# Mutations in a minibinder for RNA polymerase subunit sigma-24

The target was RNA polymerase subunit sigma-24 from Bacillota, possibly a single domain of it.

Target sequence: MDISLSLIKECKAHNAQAFDQLLHRYESQLYRLCYGYTRDREETLDILQEVYIKIFRSIHTFNEDMPFYPWVKRIAINTCINYYRSRNKYQEVSLDAKIDEQQEFINKIIDTTNIEETACANDTQEIISRSIKSLPEAYRIPIVLRYTEDMSYEQIAKALNQPLGTVKSNISRGRSLLRKFLDEHKLLEV

Starting binder: NRIKRRLKRLARKLKRYKRKYGSKSPFFKRIGKRIFKLEARFMGVTDPDDIEELEKLFMELLE

Co-folded model of the target and the binder:
Amino acid sequence: MDISLSLIKECKAHNAQAFDQLLHRYESQLYRLCYGYTRDREETLDILQEVYIKIFRSIHTFNEDMPFYPWVKRIAINTCINYYRSRNKYQEVSLDAKIDEQQEFINKIIDTTNIEETACANDTQEIISRSIKSLPEAYRIPIVLRYTEDMSYEQIAKALNQPLGTVKSNISRGRSLLRKFLDEHKLLEV
Amino acid sequence: NRIKRRLKRLARKLKRYKRKYGSKSPFFKRIGKRIFKLEARFMGVTDPDDIEELEKLFMELLE
């Protein structure tokens, strides 16, 4: 259930206690959402601080006739996207590092998912989720946007400020890495 | 040491926004406290005296 309209109105009226209650209500959800993009606790907290500031800055523009969580979620997603873009502002080239990148991805998954965790986690869905989280950032971000946020390739391209072909290529490459890992996982499980 | 450096960085960033908006509002104190609690939790700080000392430092930096 979304927060009450009266709490939102108190936030708009500059009631700091109401604002704290609003942040408390969504803190876990926003943390998990942002962590899905960064896979790093410190980066997630940096982003979450920015998200809280942006909520404060923007609450006066929130249309009270609309559901609140989708609005806050969009702020969080946009903040994650901006964080990603600012780290990559000088990366104009789609790097042709297919072989090395694929091997690093596979090694990283094997290292982080170890056989004991894999054996205890029989849920294919959890294995896929861990694999996505371990993807190189260039592939992970568009894949998360596509499959978790249900954005079209065109929407992703606009959001990331990348050519449509780059988005399609990175999603395709990420899916290939995931498929390769899933094949190897079947071999490890017998 | 590491958590103090993190807290200084987070406080400096938040203070820049606080100054930019010219607000006397306690909003940035509320944001700061929430971020501090998450930081302390994720860094594994459990001693109440350590938590209180670190929170005091963070809030002073935010001024």

All structures and binding effects described here were predicted by computer, not measured in experiments.

1. The first mutant carried F28Y, in the binder's second helix, where phenylalanine lay against target I53 and F56. Predicted affinity decreased, so the starting design remained the current lead. Tyrosine kept F56 but lost I53, perhaps because its hydroxyl fitted poorly on this nonpolar patch.

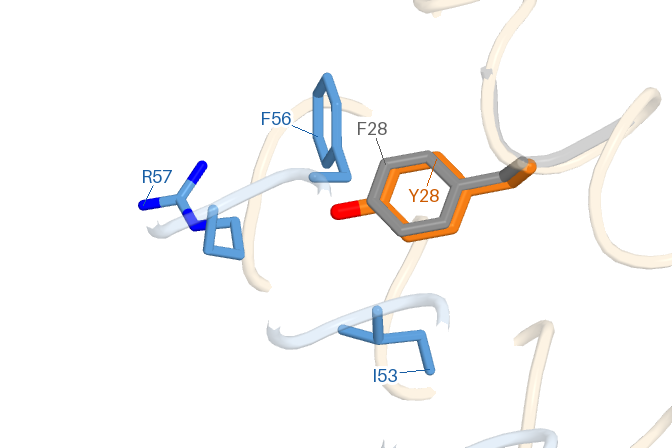
F28Y near target I53, F56 and R57, with the old side chain gray, the new one orange and target residues blue. The close-ups each come from a single predicted structure, whose polar contacts are dashed; the discussion ignores those that don't recur across predictions.

2. F27M replaced the neighboring binder phenylalanine, which touched target H14, N15, A16, F19 and F56. This mutant scored below the current lead. Methionine reached all but N15, while binder I31 shifted from target Y52 and I53 toward F56. A flexible chain may have anchored the helix less firmly.

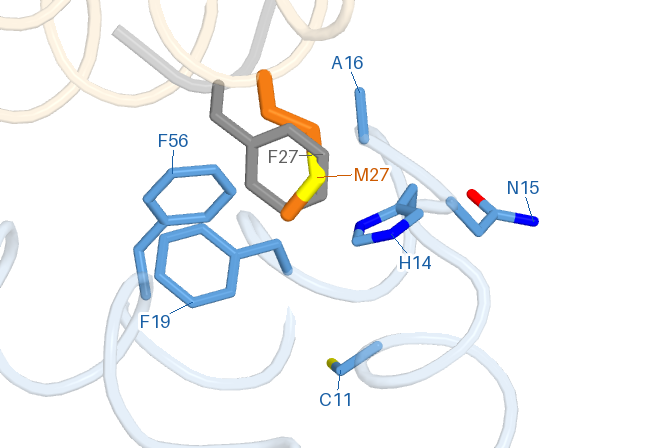
F27M among target H14, N15, A16, F19 and F56.

3. F27I put isoleucine in place of the same ring, beside target F19 and F56. Predicted affinity increased, and the mutant became the current lead. Isoleucine touched the same residues as methionine had, so contacts alone did not explain the difference. Its stiffer, branched shape may have fitted the site better.

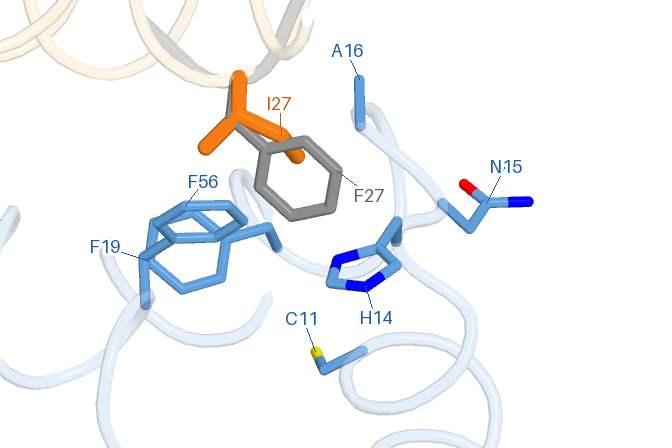
F27I with target H14, N15, A16, F19 and F56.

4. K24P, R30K and I35K came together. In the binder's loop, K24 touched target H14 and F56. Binder R30 met target A16 and formed a salt bridge with D20, and binder I35 rested against target L48, Q49 and Y52. The mutant scored far below the current lead. No reliable bound arrangement emerged, leaving the new contacts and each mutation's share unknown.

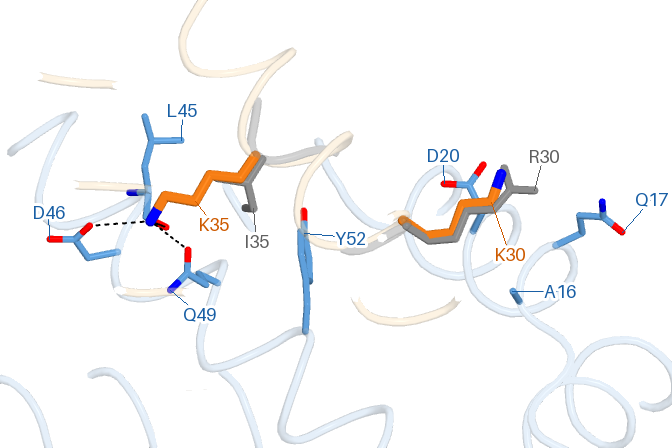
I35K and R30K near target A16, Q17, D20, L45, Q49 and Y52.

5. I35K alone removed the isoleucine facing target L48, Q49 and Y52. Predicted affinity fell sharply, and again the binder could not be placed with confidence. The likely cause was the cost of burying a charge on a largely nonpolar surface, which could also account for the previous result.

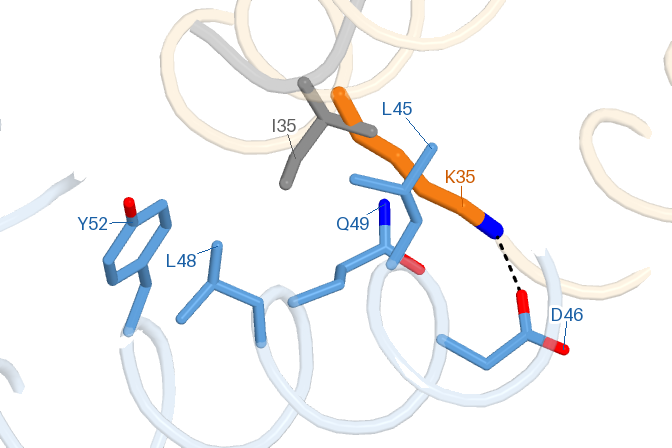
I35K beside target L45, L48, Q49 and Y52.

6. The next mutant combined K13E, E39D and R41Q. Binder K13 grazed target Q49, binder E39 leaned on target L45, and binder R41 had no lasting partner. The set was expected to hurt binding badly. Contacts at these positions hardly changed and offered no explanation. Losing positive charge may have weakened attraction to the target's acidic residues, but no mutation was tested separately.

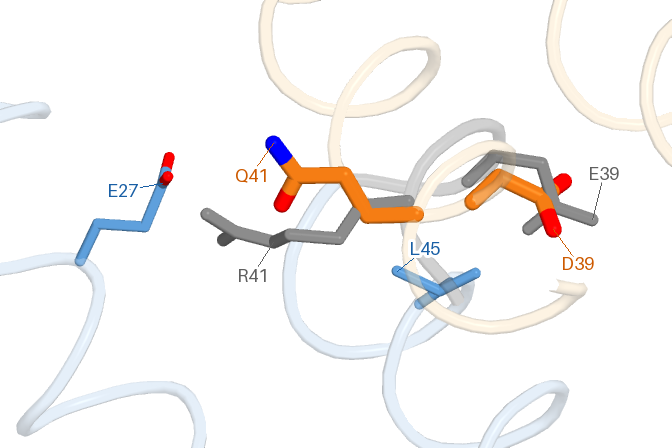
E39D and R41Q with target E27 and L45.

7. L14F, R30K and R41K were made together. Binder L14, in the first helix, touched target Q49 and I53, binder R30 met target A16 and D20, and binder R41 lacked a stable contact. Predicted affinity decreased. Phenylalanine kept leucine's partners, and binder K41 stayed unengaged. Binder K30 gained a hydrogen bond to target Q17 but lacked the D20 salt bridge and A16 contact. That exchange or the bulkier ring might have been responsible.

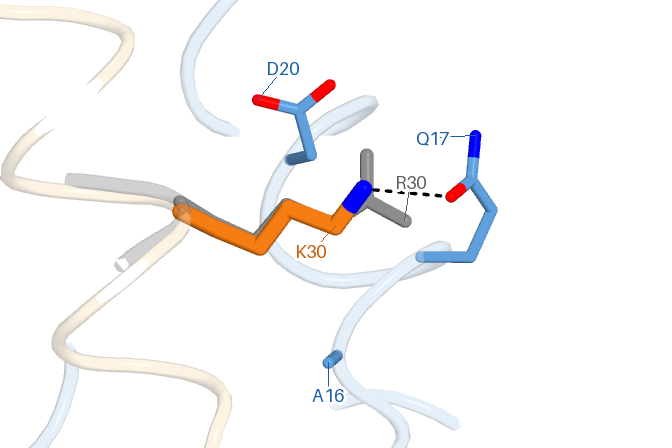
R30K next to target A16, Q17 and D20.

8. R30K was next joined by L10R and F42Y. Binder R30 paired with target D20, binder L10 contacted target Q49 through side chain and backbone, and binder F42 touched target Y31, R41 and L45. The mutant scored above the current lead and replaced it, carrying all three mutations forward. Binder R10 kept Q49 and added a salt bridge to target D46, which binder R6 gave up, and a hydrogen bond to the target E42 backbone. Binder K30 hydrogen-bonded to target Q17, while binder Y42 kept target Y31 and a backbone hydrogen bond to target R41. The new polar contacts may have helped, but no single mutation could be credited.

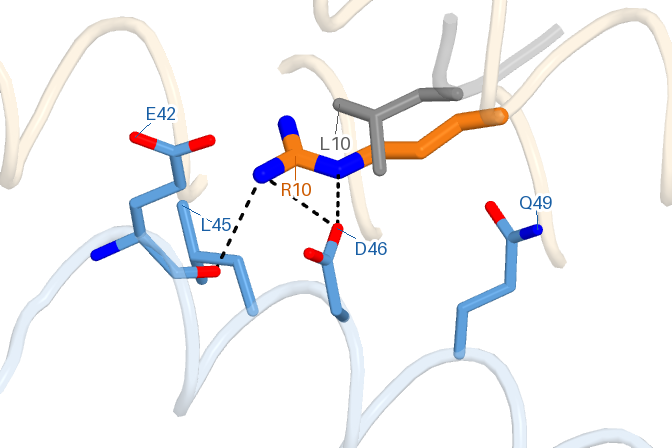
L10R among target E42, L45, D46 and Q49.

9. M43W enlarged a binder residue that lay against target R41. The mutation was expected to hurt binding and was dropped. Tryptophan only brushed target E42, and binder Y42 lost target Y31. The large ring probably could not take methionine's place without disturbing its neighbor.

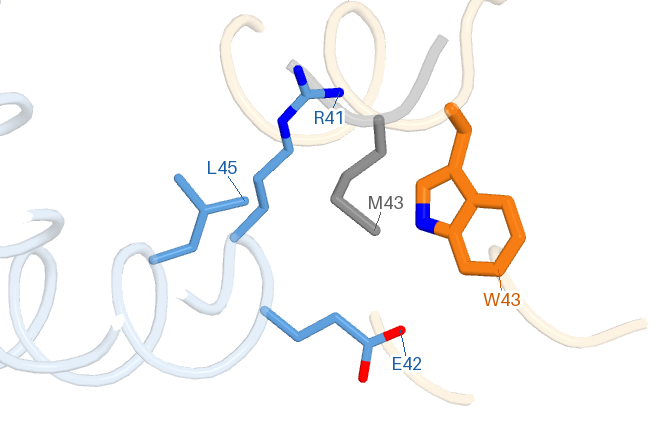
M43W near target R41, E42 and L45.

10. K24P alone altered the binder loop, where lysine hydrogen-bonded to target H14 and touched F56. Predicted affinity went down. Proline scarcely reached either residue, and binder F28 lost target I53. Proline cannot donate a hydrogen bond, and its rigid backbone may also have reshaped the loop.

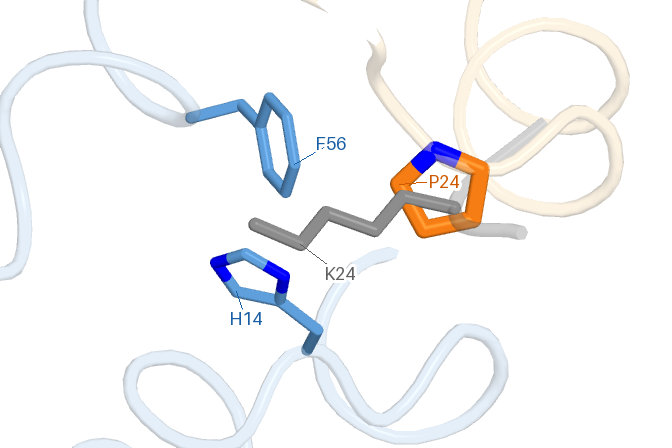
K24P beside target H14 and F56.

11. I35K returned with Y42V and M43A. Binder I35 sat against target L48, Q49 and Y52, binder Y42 against target Y31, and binder M43 against target R41. This mutant scored far below the current lead. Lysine left L48 and Y52 and hydrogen-bonded to the target L45 backbone. Valine touched target Y31, R41 and L45, while alanine held no partner. Given its earlier effect alone, I35K was the likeliest cause.

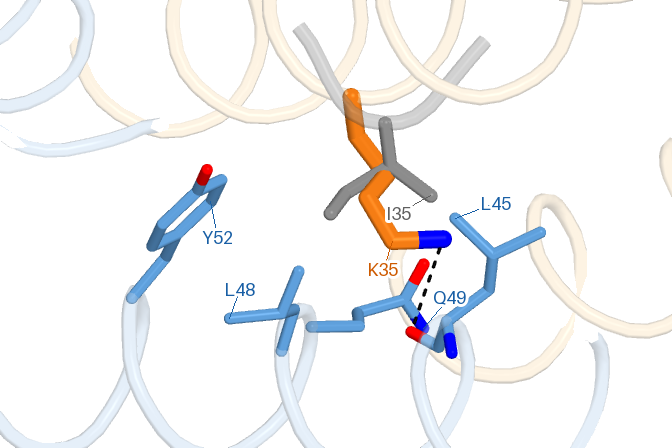
I35K with target L45, L48, Q49 and Y52.

12. K13N, K24P and Y42V were combined. In the current lead, binder K13 formed a salt bridge with target E50, binder K24 engaged target H14 and F56, and binder Y42 touched target Y31. Predicted affinity decreased. Asparagine lost the salt bridge and proline made only glancing contact, whereas valine kept tyrosine's partners. K24P had been unfavorable alone, so it may have sufficed here.

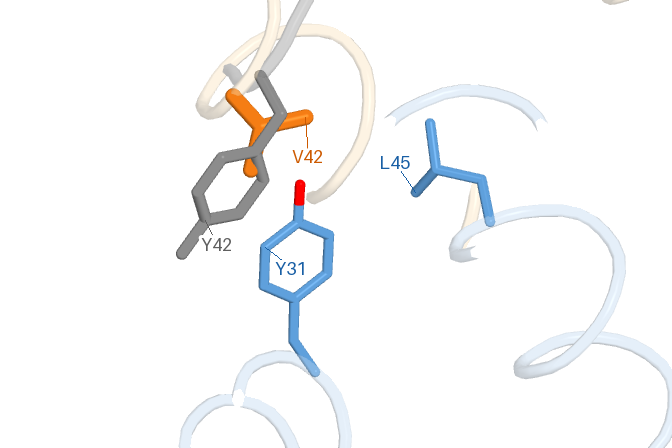
Y42V near target Y31 and L45.

13. Y42V then came with R10A and Y17R. Binder Y42 touched target Y31, binder R10 engaged target E42, D46 and Q49, and binder Y17 rested on target I53. Predicted affinity was essentially unchanged, and the current lead stayed. Alanine kept only the backbone hydrogen bond to Q49, and valine still met Y31. Binder R17 retained I53 while adding a salt bridge to target E50 and a hydrogen bond to Q49. Binder R6 and K13 paired with target D46, so gains and losses may have balanced.

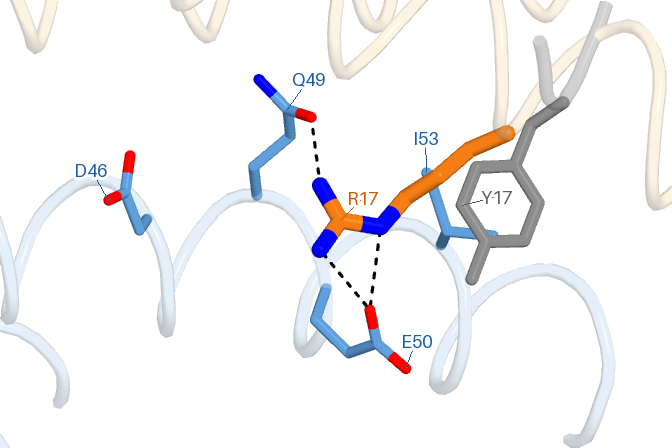
Y17R with target D46, Q49, E50 and I53, the old binder overlaid on the new pose.

14. I31V trimmed one carbon from a binder residue nestled among target F19, Y52 and I53. The mutant scored below the current lead. Valine reached only Y52, which suggested that the shorter side chain left this hydrophobic site underfilled.

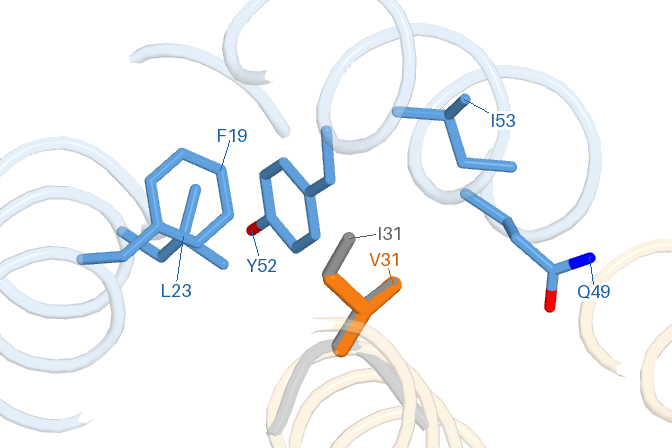
I31V among target F19, L23, Y52 and I53.

15. R10A alone removed the binder arginine that contacted target E42, D46 and Q49. The mutant scored about level with the current lead and was not kept. The backbone hydrogen bond to Q49 survived, and binder R6 took over the D46 salt bridge. Despite its many contacts, the arginine appeared dispensable, probably because a neighbor could substitute.

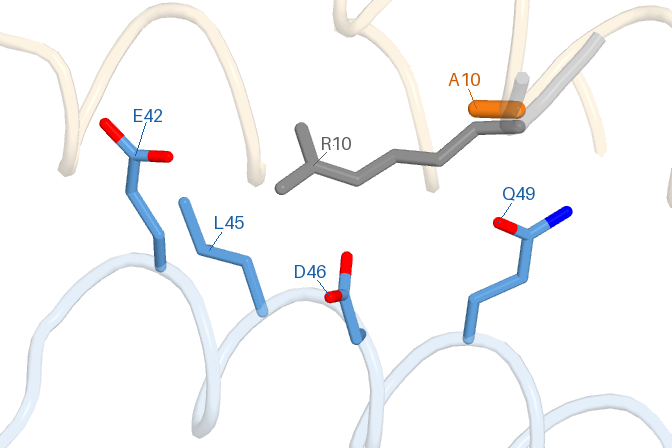
R10A beside target E42, L45, D46 and Q49.

16. R34A, E39M and Y42R were introduced together. Binder R34 formed salt bridges with target D20 and E27, hydrogen-bonded to H24 and lay along L23. Binder E39 touched target L45, and binder Y42 touched target Y31. Predicted affinity decreased steeply. Alanine met only target L23 and Y52, methionine skimmed L45, and binder R42 paired with target E27 while keeping Y31. Losing the R34 network was a plausible cause, though it was never tested alone.

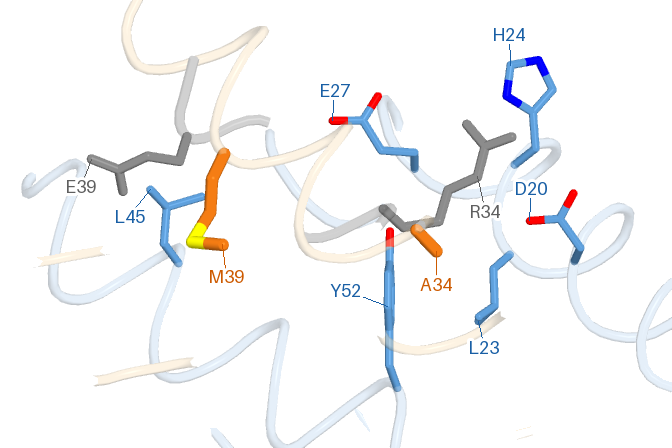
R34A and E39M with target D20, L23, H24, E27, L45 and Y52.

The best design overall was mutant 8, which carried L10R, F27I, R30K and F42Y. It scored far above the starting design, with a confidently predicted interface.

Final binder: NRIKRRLKRRARKLKRYKRKYGSKSPIFKKIGKRIFKLEARYMGVTDPDDIEELEKLFMELLE

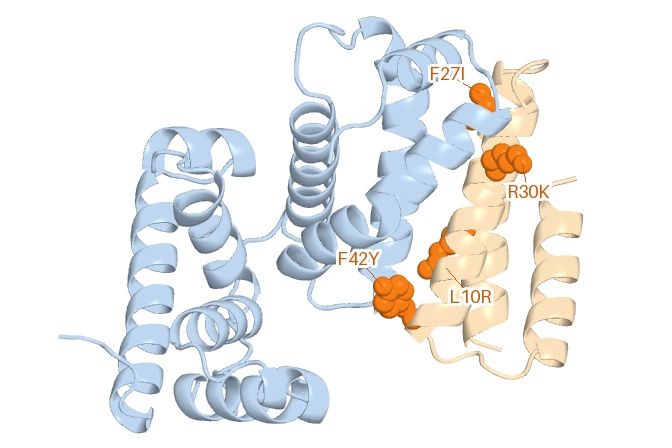
The whole final complex, with the target pale blue, the binder pale orange and side chains that differ from the start as orange spheres.

Against this target, the predictions favored a closely fitted nonpolar face on the binder's second helix, covering target F19, L48, Y52, I53 and F56. In the binder, isoleucine did better than phenylalanine or methionine at position 27, better than valine at 31 and far better than lysine at 35. Phenylalanine was preferred to tyrosine at 28, lysine to proline at 24, and methionine to tryptophan at 43.

Around that core, the favored designs set positive side chains against the target's acidic residues. Binder R34 spanned target D20 and E27, and binder R6, R9, R10 and K13 faced target E42, D46 and E50, although the evidence for R34 and K13 came only from combined mutants. Binder position 10 accepted alanine, and positions 17 and 42 seemed tolerant when changed together. The predictions argued most strongly against putting lysine in the nonpolar core at binder position 35, and less conclusively against stripping positive charge from the rim.